The target was a HicA family addiction module toxin from unclassified Caldilineaceae.

Target sequence: MPRLTPMKPREVLKILKDNGFERIRQSGSHVILKGEIKDESNNIIVRVVVVPEHGEIPVGTLNDIVNRSGLGRKAFTR

Starting minibinder sequence: MKRFFFRVGDEEMEAILRKGKLRVYPKGKNTPIIEVDMSGVDPEDLAREIVKEALEKYYPGEEAEFLRVEEEQ

A model of the two together, with the target as the first chain:
Amino acid sequence: MPRLTPMKPREVLKILKDNGFERIRQSGSHVILKGEIKDESNNIIVRVVVVPEHGEIPVGTLNDIVNRSGLGRKAFTR
Amino acid sequence: MKRFFFRVGDEEMEAILRKGKLRVYPKGKNTPIIEVDMSGVDPEDLAREIVKEALEKYYPGEEAEFLRVEEEQ
């Protein structure tokens, strides 16, 4: 099974952007991104992800990002 | 637990923030029309902005107006 490894913020932000997330706010050294999906009942599901823009993103934080993004682990493994 | 109250067109909305999940309900309904995973996001004003924007997409052509916030517990 591929395992998450630490990633640079630029790599994580690109994956999120390529998968329909957009930056909505910068809060200090953190970037906040939002993705939206409408379900079949026209309800809106919003996913908000916070990405640190300094240093390398540790596996624990990356796992939180994966879970909140709803993209699955494979989107973040290389 | 925080409750955010909005008006959009003729509808009143309650957004309930609990354990990092934000769910928006039309007044008197128990099925949400907007769900937001806010885990790890801190500022109250961001929650209000996200709900406002989502409500305006759900009700195109209407402006969502924040009314008040109530905090419980």

All structures and changes in binding were computed, not measured.

Round 1 made the mutation Pro43Asp in a binder loop, and predicted affinity was far higher. The starting design had no reliable placement on the target, whereas the mutant docked with Asp43 in a salt bridge to target Arg25. The new charge pair probably helped to locate the binder, although removing proline may also have freed the loop. This design became the parent.

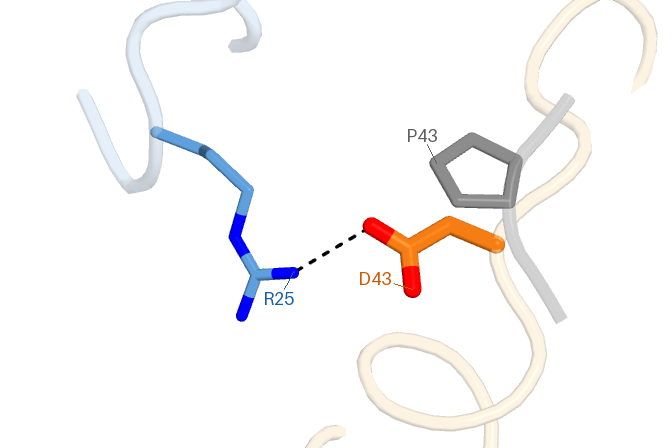
Pro43Asp beside target Arg25, with the old side chain gray, the new one orange and the target blue. Each close-up shows one of several predicted models, with close polar atoms joined by dashes; some don't hold up in repeat predictions, and the text doesn't count them.

Round 2 combined Gly40Pro, Leu46Glu and Ile50Gln, which were predicted to be very harmful and were dropped. In the parent, Leu46 lay against target Ile24 and Arg25, Ile50 lay against target Lys34 and Val46, and Gly40 grazed target Val50 and Arg68. The mutant could not be placed with confidence. Polar side chains plausibly spoiled the first helix's nonpolar face, but proline could also have distorted the loop.

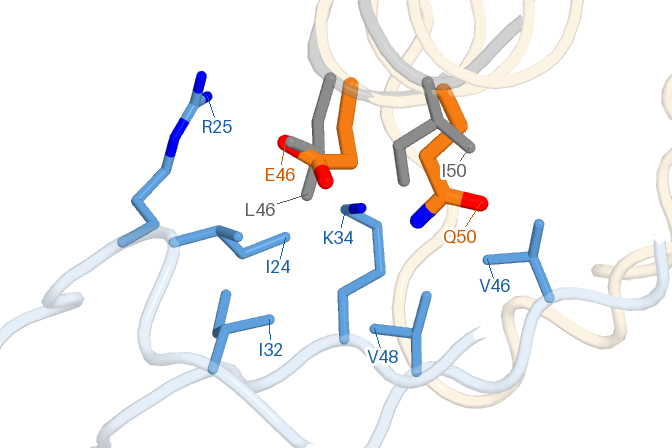
Ile50Gln and Leu46Glu overlaid on the parent's pose, with target Ile24, Arg25, Ile32, Lys34, Val46 and Val48.

Round 3 tried Ser39Gly, which was predicted to be helpful and was kept. Ser39 had made a backbone hydrogen bond to target Arg68, while glycine only brushed target Val48, Val50 and Arg68. Binder Met38 lost its packing against target Val48, but binder Asp37 gained a salt bridge to Arg68. A more flexible loop may have allowed that exchange.

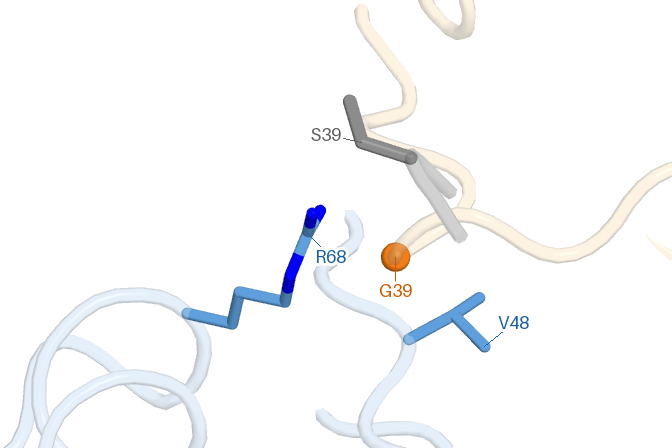
Ser39Gly with target Val48 and Arg68.

Round 4 introduced Glu11Arg, Glu35Thr and Glu65Ile; predicted affinity was higher, and all three were carried forward. Binder position 35, in the fourth strand, kept its backbone hydrogen bonds to target Ile44 and Val46, and the other two positions had no persistent target contact before or after. The contacts did not explain the gain. Reduced negative charge or the strand preference of threonine and isoleucine might have contributed.

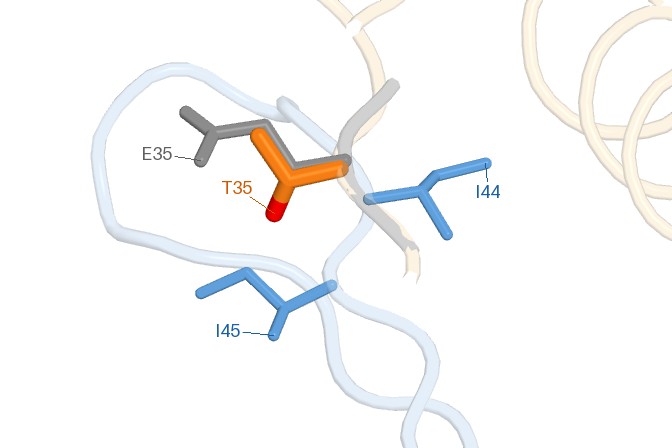
Glu35Thr with target Ile44 and Ile45.

Round 5 tested Glu14Val, which was predicted to be harmless but brought no gain, so the parent stayed. Neither side chain at this site in the binder's second strand made lasting contact with the target.

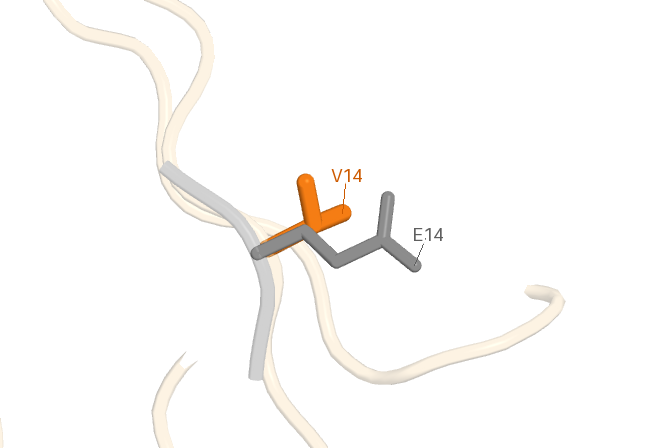
Glu14Val, with no target residue near enough to draw.

Round 6 brought together Gly40Trp, Leu46Glu and Tyr58Ser. Predicted affinity was far lower, and the set was discarded. In the parent, Gly40 skimmed target Arg68, Leu46 rested on target Ile24 and Arg25, and Tyr58 rested on target Ile44; the mutant had no dependable binding mode. As in round 2, a charge in place of Leu46 was a reasonable suspect, but both rounds also replaced Gly40.

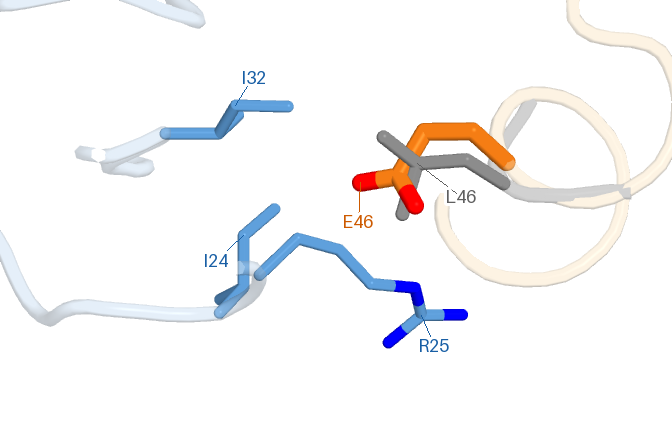
Leu46Glu overlaid on the parent's pose, with target Ile24, Arg25 and Ile32.

Round 7 paired Asp37Phe with Glu53Asp, giving higher predicted affinity and a new parent. Binder position 37 kept its backbone hydrogen bonds to target Val46 and Val48, but traded its salt bridge with target Arg68 for packing against target Ile45 and Arg47. An aromatic ring suits both isoleucine and the long stem of arginine. In the helix, the shorter Asp53 retained the salt bridge to target Lys34 without Glu53's close approach to the like charges of target Glu22 and Glu36.

Elsewhere, binder Gly39 gained a backbone hydrogen bond to target Arg68, and binder Leu46 and Ile50 gained packing against target Ile32 and Ile24, respectively. Better packing and less repulsion could both have contributed.

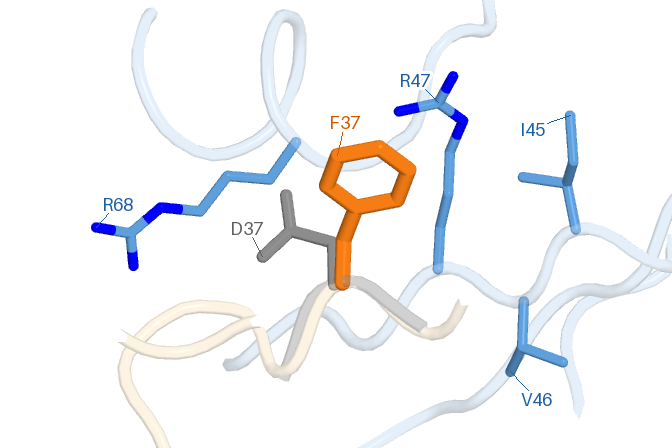
Asp37Phe with target Ile45, Val46, Arg47 and Arg68.

In round 8, Glu49Leu and Tyr58Glu were predicted to be harmful and were not kept. Leucine gave up the salt bridge from binder Glu49 to target Arg25. Tyr58 had leaned on target Asn42 and Ile44, whereas glutamate kept the Ile44 contact and paired with target Lys38. Binder Ile34 also reached Ile44, while binder Ile50 lost target Lys34. The new contacts apparently did not repay the losses.

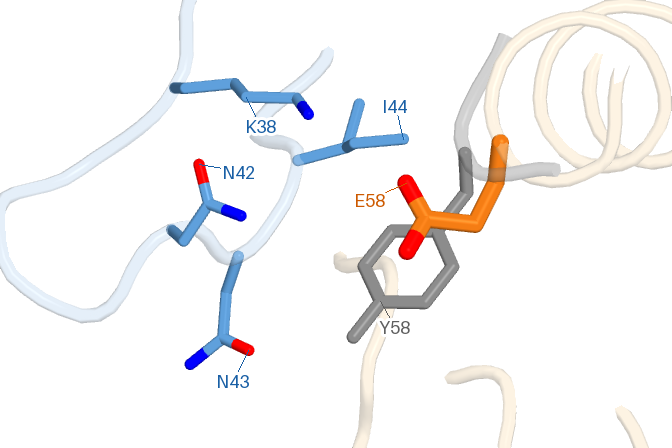
Tyr58Glu with target Lys38, Asn42, Asn43 and Ile44.

Round 9 made Ile50Lys and Tyr58Trp, and predicted affinity was far lower, leaving the parent in place. Ile50 had nestled among target Ile24, Lys34 and Val46, and Tyr58 against target Asn42 and Ile44. No credible docking remained. Lysine would have brought a positive charge to a largely nonpolar patch beside another lysine, and tryptophan may have been too bulky.

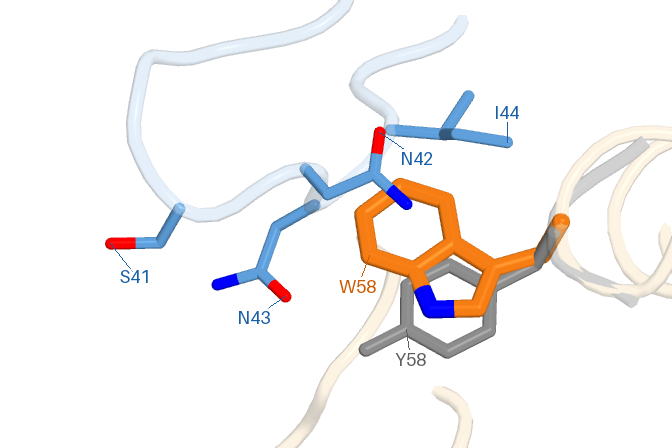
Tyr58Trp overlaid on the parent's pose, with target Ser41, Asn42, Asn43 and Ile44.

Round 10 tried Phe37Asp with Met38Phe, a pair that was predicted to be very harmful and was rejected. Aspartate preserved the backbone pairing but lost the ring's contacts with target Ile45 and Arg47. Phe38 pressed against target Val48, which methionine had only grazed, yet binder Val41 and Ile50 lost their packing against target Ile32 and Lys34, respectively. Extra bulk in the loop may have compounded the loss of the ring.

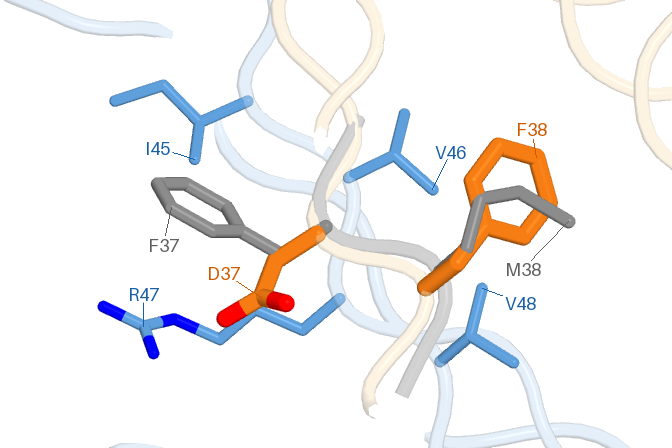
Phe37Asp and Met38Phe with target Ile45, Val46, Arg47 and Val48.

With Met38Ile and Gly39Phe in round 11, predicted affinity was lower, and the parent stood. Ile38 made fuller contact with target Val48 than methionine had, while Phe39 lay against target Arg68 in place of glycine's backbone hydrogen bond. This suggested that the loop's shape and hydrogen bonding mattered more than added nonpolar surface.

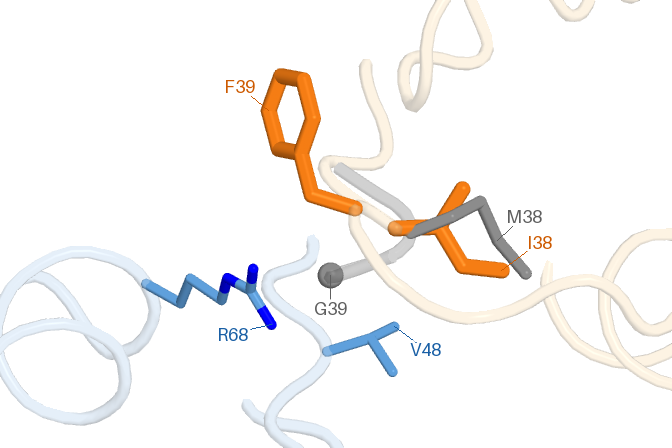
Gly39Phe and Met38Ile with target Val48 and Arg68.

Round 12 tested Ile50Val, which was predicted to be harmless but was not adopted. Valine still reached target Lys34 and Val46, although both it and binder Leu46 lost their packing against target Ile24. A smaller nonpolar side chain seemed sufficient here.

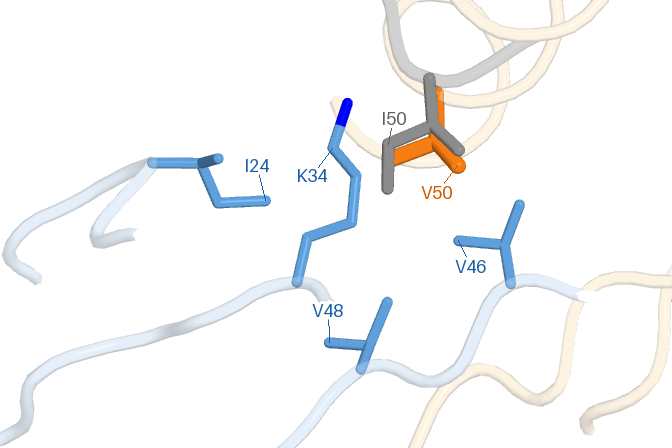
Ile50Val with target Ile24, Lys34, Val46 and Val48.

Thr35Gln, in round 13, left predicted affinity about the same, and threonine stayed. Both residues bonded to target Ile44 and Val46 through the backbone, which probably explained why the swap mattered little.

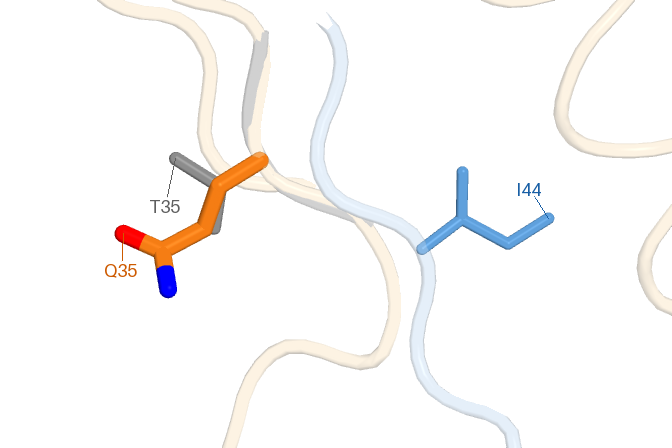
Thr35Gln with target Ile44.

Round 14 combined Phe37Ile and Tyr58Leu, which were predicted to be harmful and were set aside. Ile37 kept the backbone pairing and its contact with target Arg47 but lost target Ile45, and Leu58 kept target Ile44 but lost target Asn42. Binder Val41 and Ala54 gained packing against target Val48 and Ile44, respectively, while binder Ile50 lost target Lys34. The aliphatic replacements seemed to cover less of the target than the rings, though neither was tested alone.

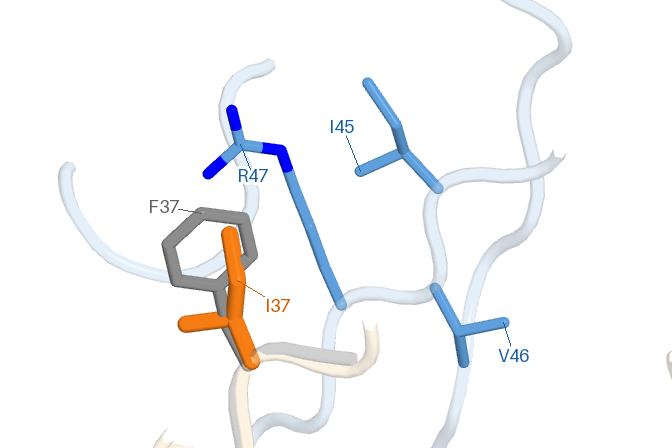
Phe37Ile with target Ile45, Val46 and Arg47.

Round 15 introduced Val36Phe and Tyr58Trp; predicted affinity was far lower, and neither was retained. Val36 had sat against target Val46 and Tyr58 against target Asn42 and Ile44, but the mutant's position on the target was uncertain. Phenylalanine may have crowded the paired strands. Tryptophan was also present when docking was lost in round 9, so it was equally suspect.

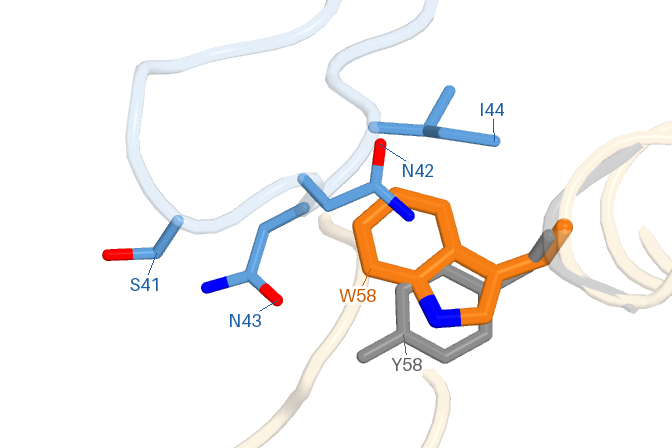
Tyr58Trp overlaid on the parent's pose, with target Ser41, Asn42, Asn43 and Ile44.

In round 16, Ile33Asn was predicted to be harmless, without displacing the parent. This binder strand position held target Ile44 through a backbone hydrogen bond, which asparagine preserved despite its polarity.

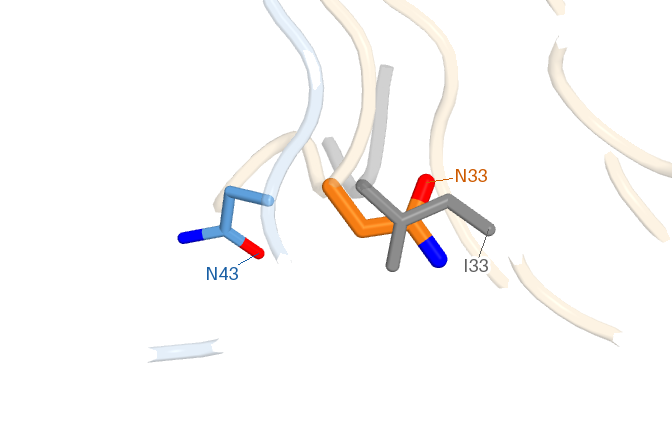
Ile33Asn with target Asn43.

Round 17 paired Thr35Tyr with Tyr58Ser. Predicted affinity was essentially unchanged, and the parent remained. Tyr35 kept the backbone bonds to target Ile44 and Val46, while Ser58 lost target Asn42 and only brushed Ile44. The ring at binder position 58 therefore appeared dispensable, unless Tyr35 compensated in a way the contacts did not show.

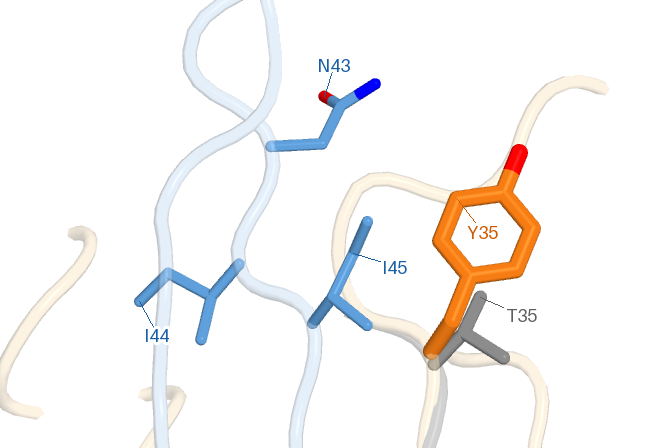
Thr35Tyr with target Asn43, Ile44 and Ile45.

Round 18 made the reversions Thr35Glu and Phe37Asp, which were predicted to be harmful and were dropped. Backbone pairing survived at both positions, and Asp37 regained its salt bridge to target Arg68 at the expense of packing against target Ile45 and Arg47. The contacts that binder Gly39, Leu46 and Ile50 had gained in round 7 also disappeared. Together with rounds 7, 10 and 14, this pointed to a preference for Phe37, although that position was never mutated alone.

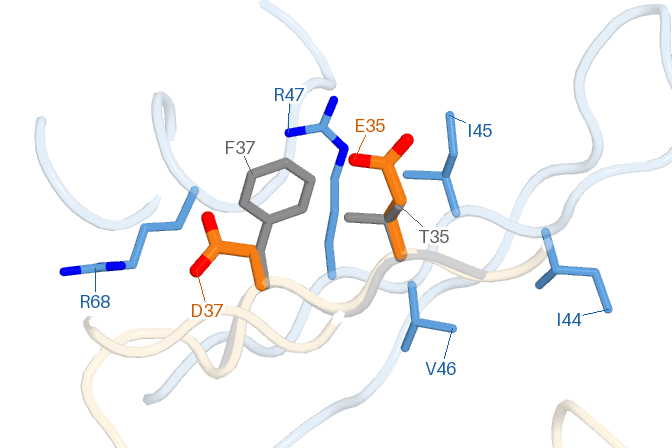
Phe37Asp and Thr35Glu with target Ile44, Ile45, Val46, Arg47 and Arg68.

The best design came from round 7 and carried Glu11Arg, Glu35Thr, Asp37Phe, Ser39Gly, Pro43Asp, Glu53Asp and Glu65Ile. It had a confidently modelled interface and far higher predicted affinity than the start.

Final sequence: MKRFFFRVGDREMEAILRKGKLRVYPKGKNTPIITVFMGGVDDEDLAREIVKDALEKYYPGEEAIFLRVEEEQ

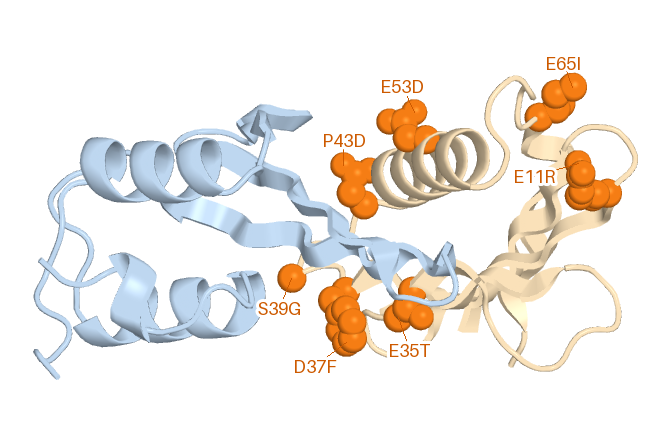
The final complex, with the target pale blue, the binder pale orange and side chains that differ from the start as orange spheres.

Overall, the predictions favored a binder strand whose positions 33, 35 and 37 paired through the backbone with target Ile44, Val46 and Val48. Side chains at 33 and 35 could vary, while the best design had a compact Val36 and an aromatic Phe37, the latter covering target Ile45 and Arg47. In the loop and helix, the predictions favored glycine at 39, nonpolar residues at 41, 46 and 50 over target Ile24, Ile32 and Val46, and acidic partners for the nearby positive charges: Asp43 and Glu49 for target Arg25, and a short Asp53 for target Lys34. Binder Lys57 paired with target Glu36, though close to the like charge of Lys34.

The changes to avoid, all inferred from combined mutations, were polar or charged residues at binder positions 46 and 50, bulky or rigid replacements at 36 and 38 to 40, loss of Phe37 or Glu49, and tryptophan at 58.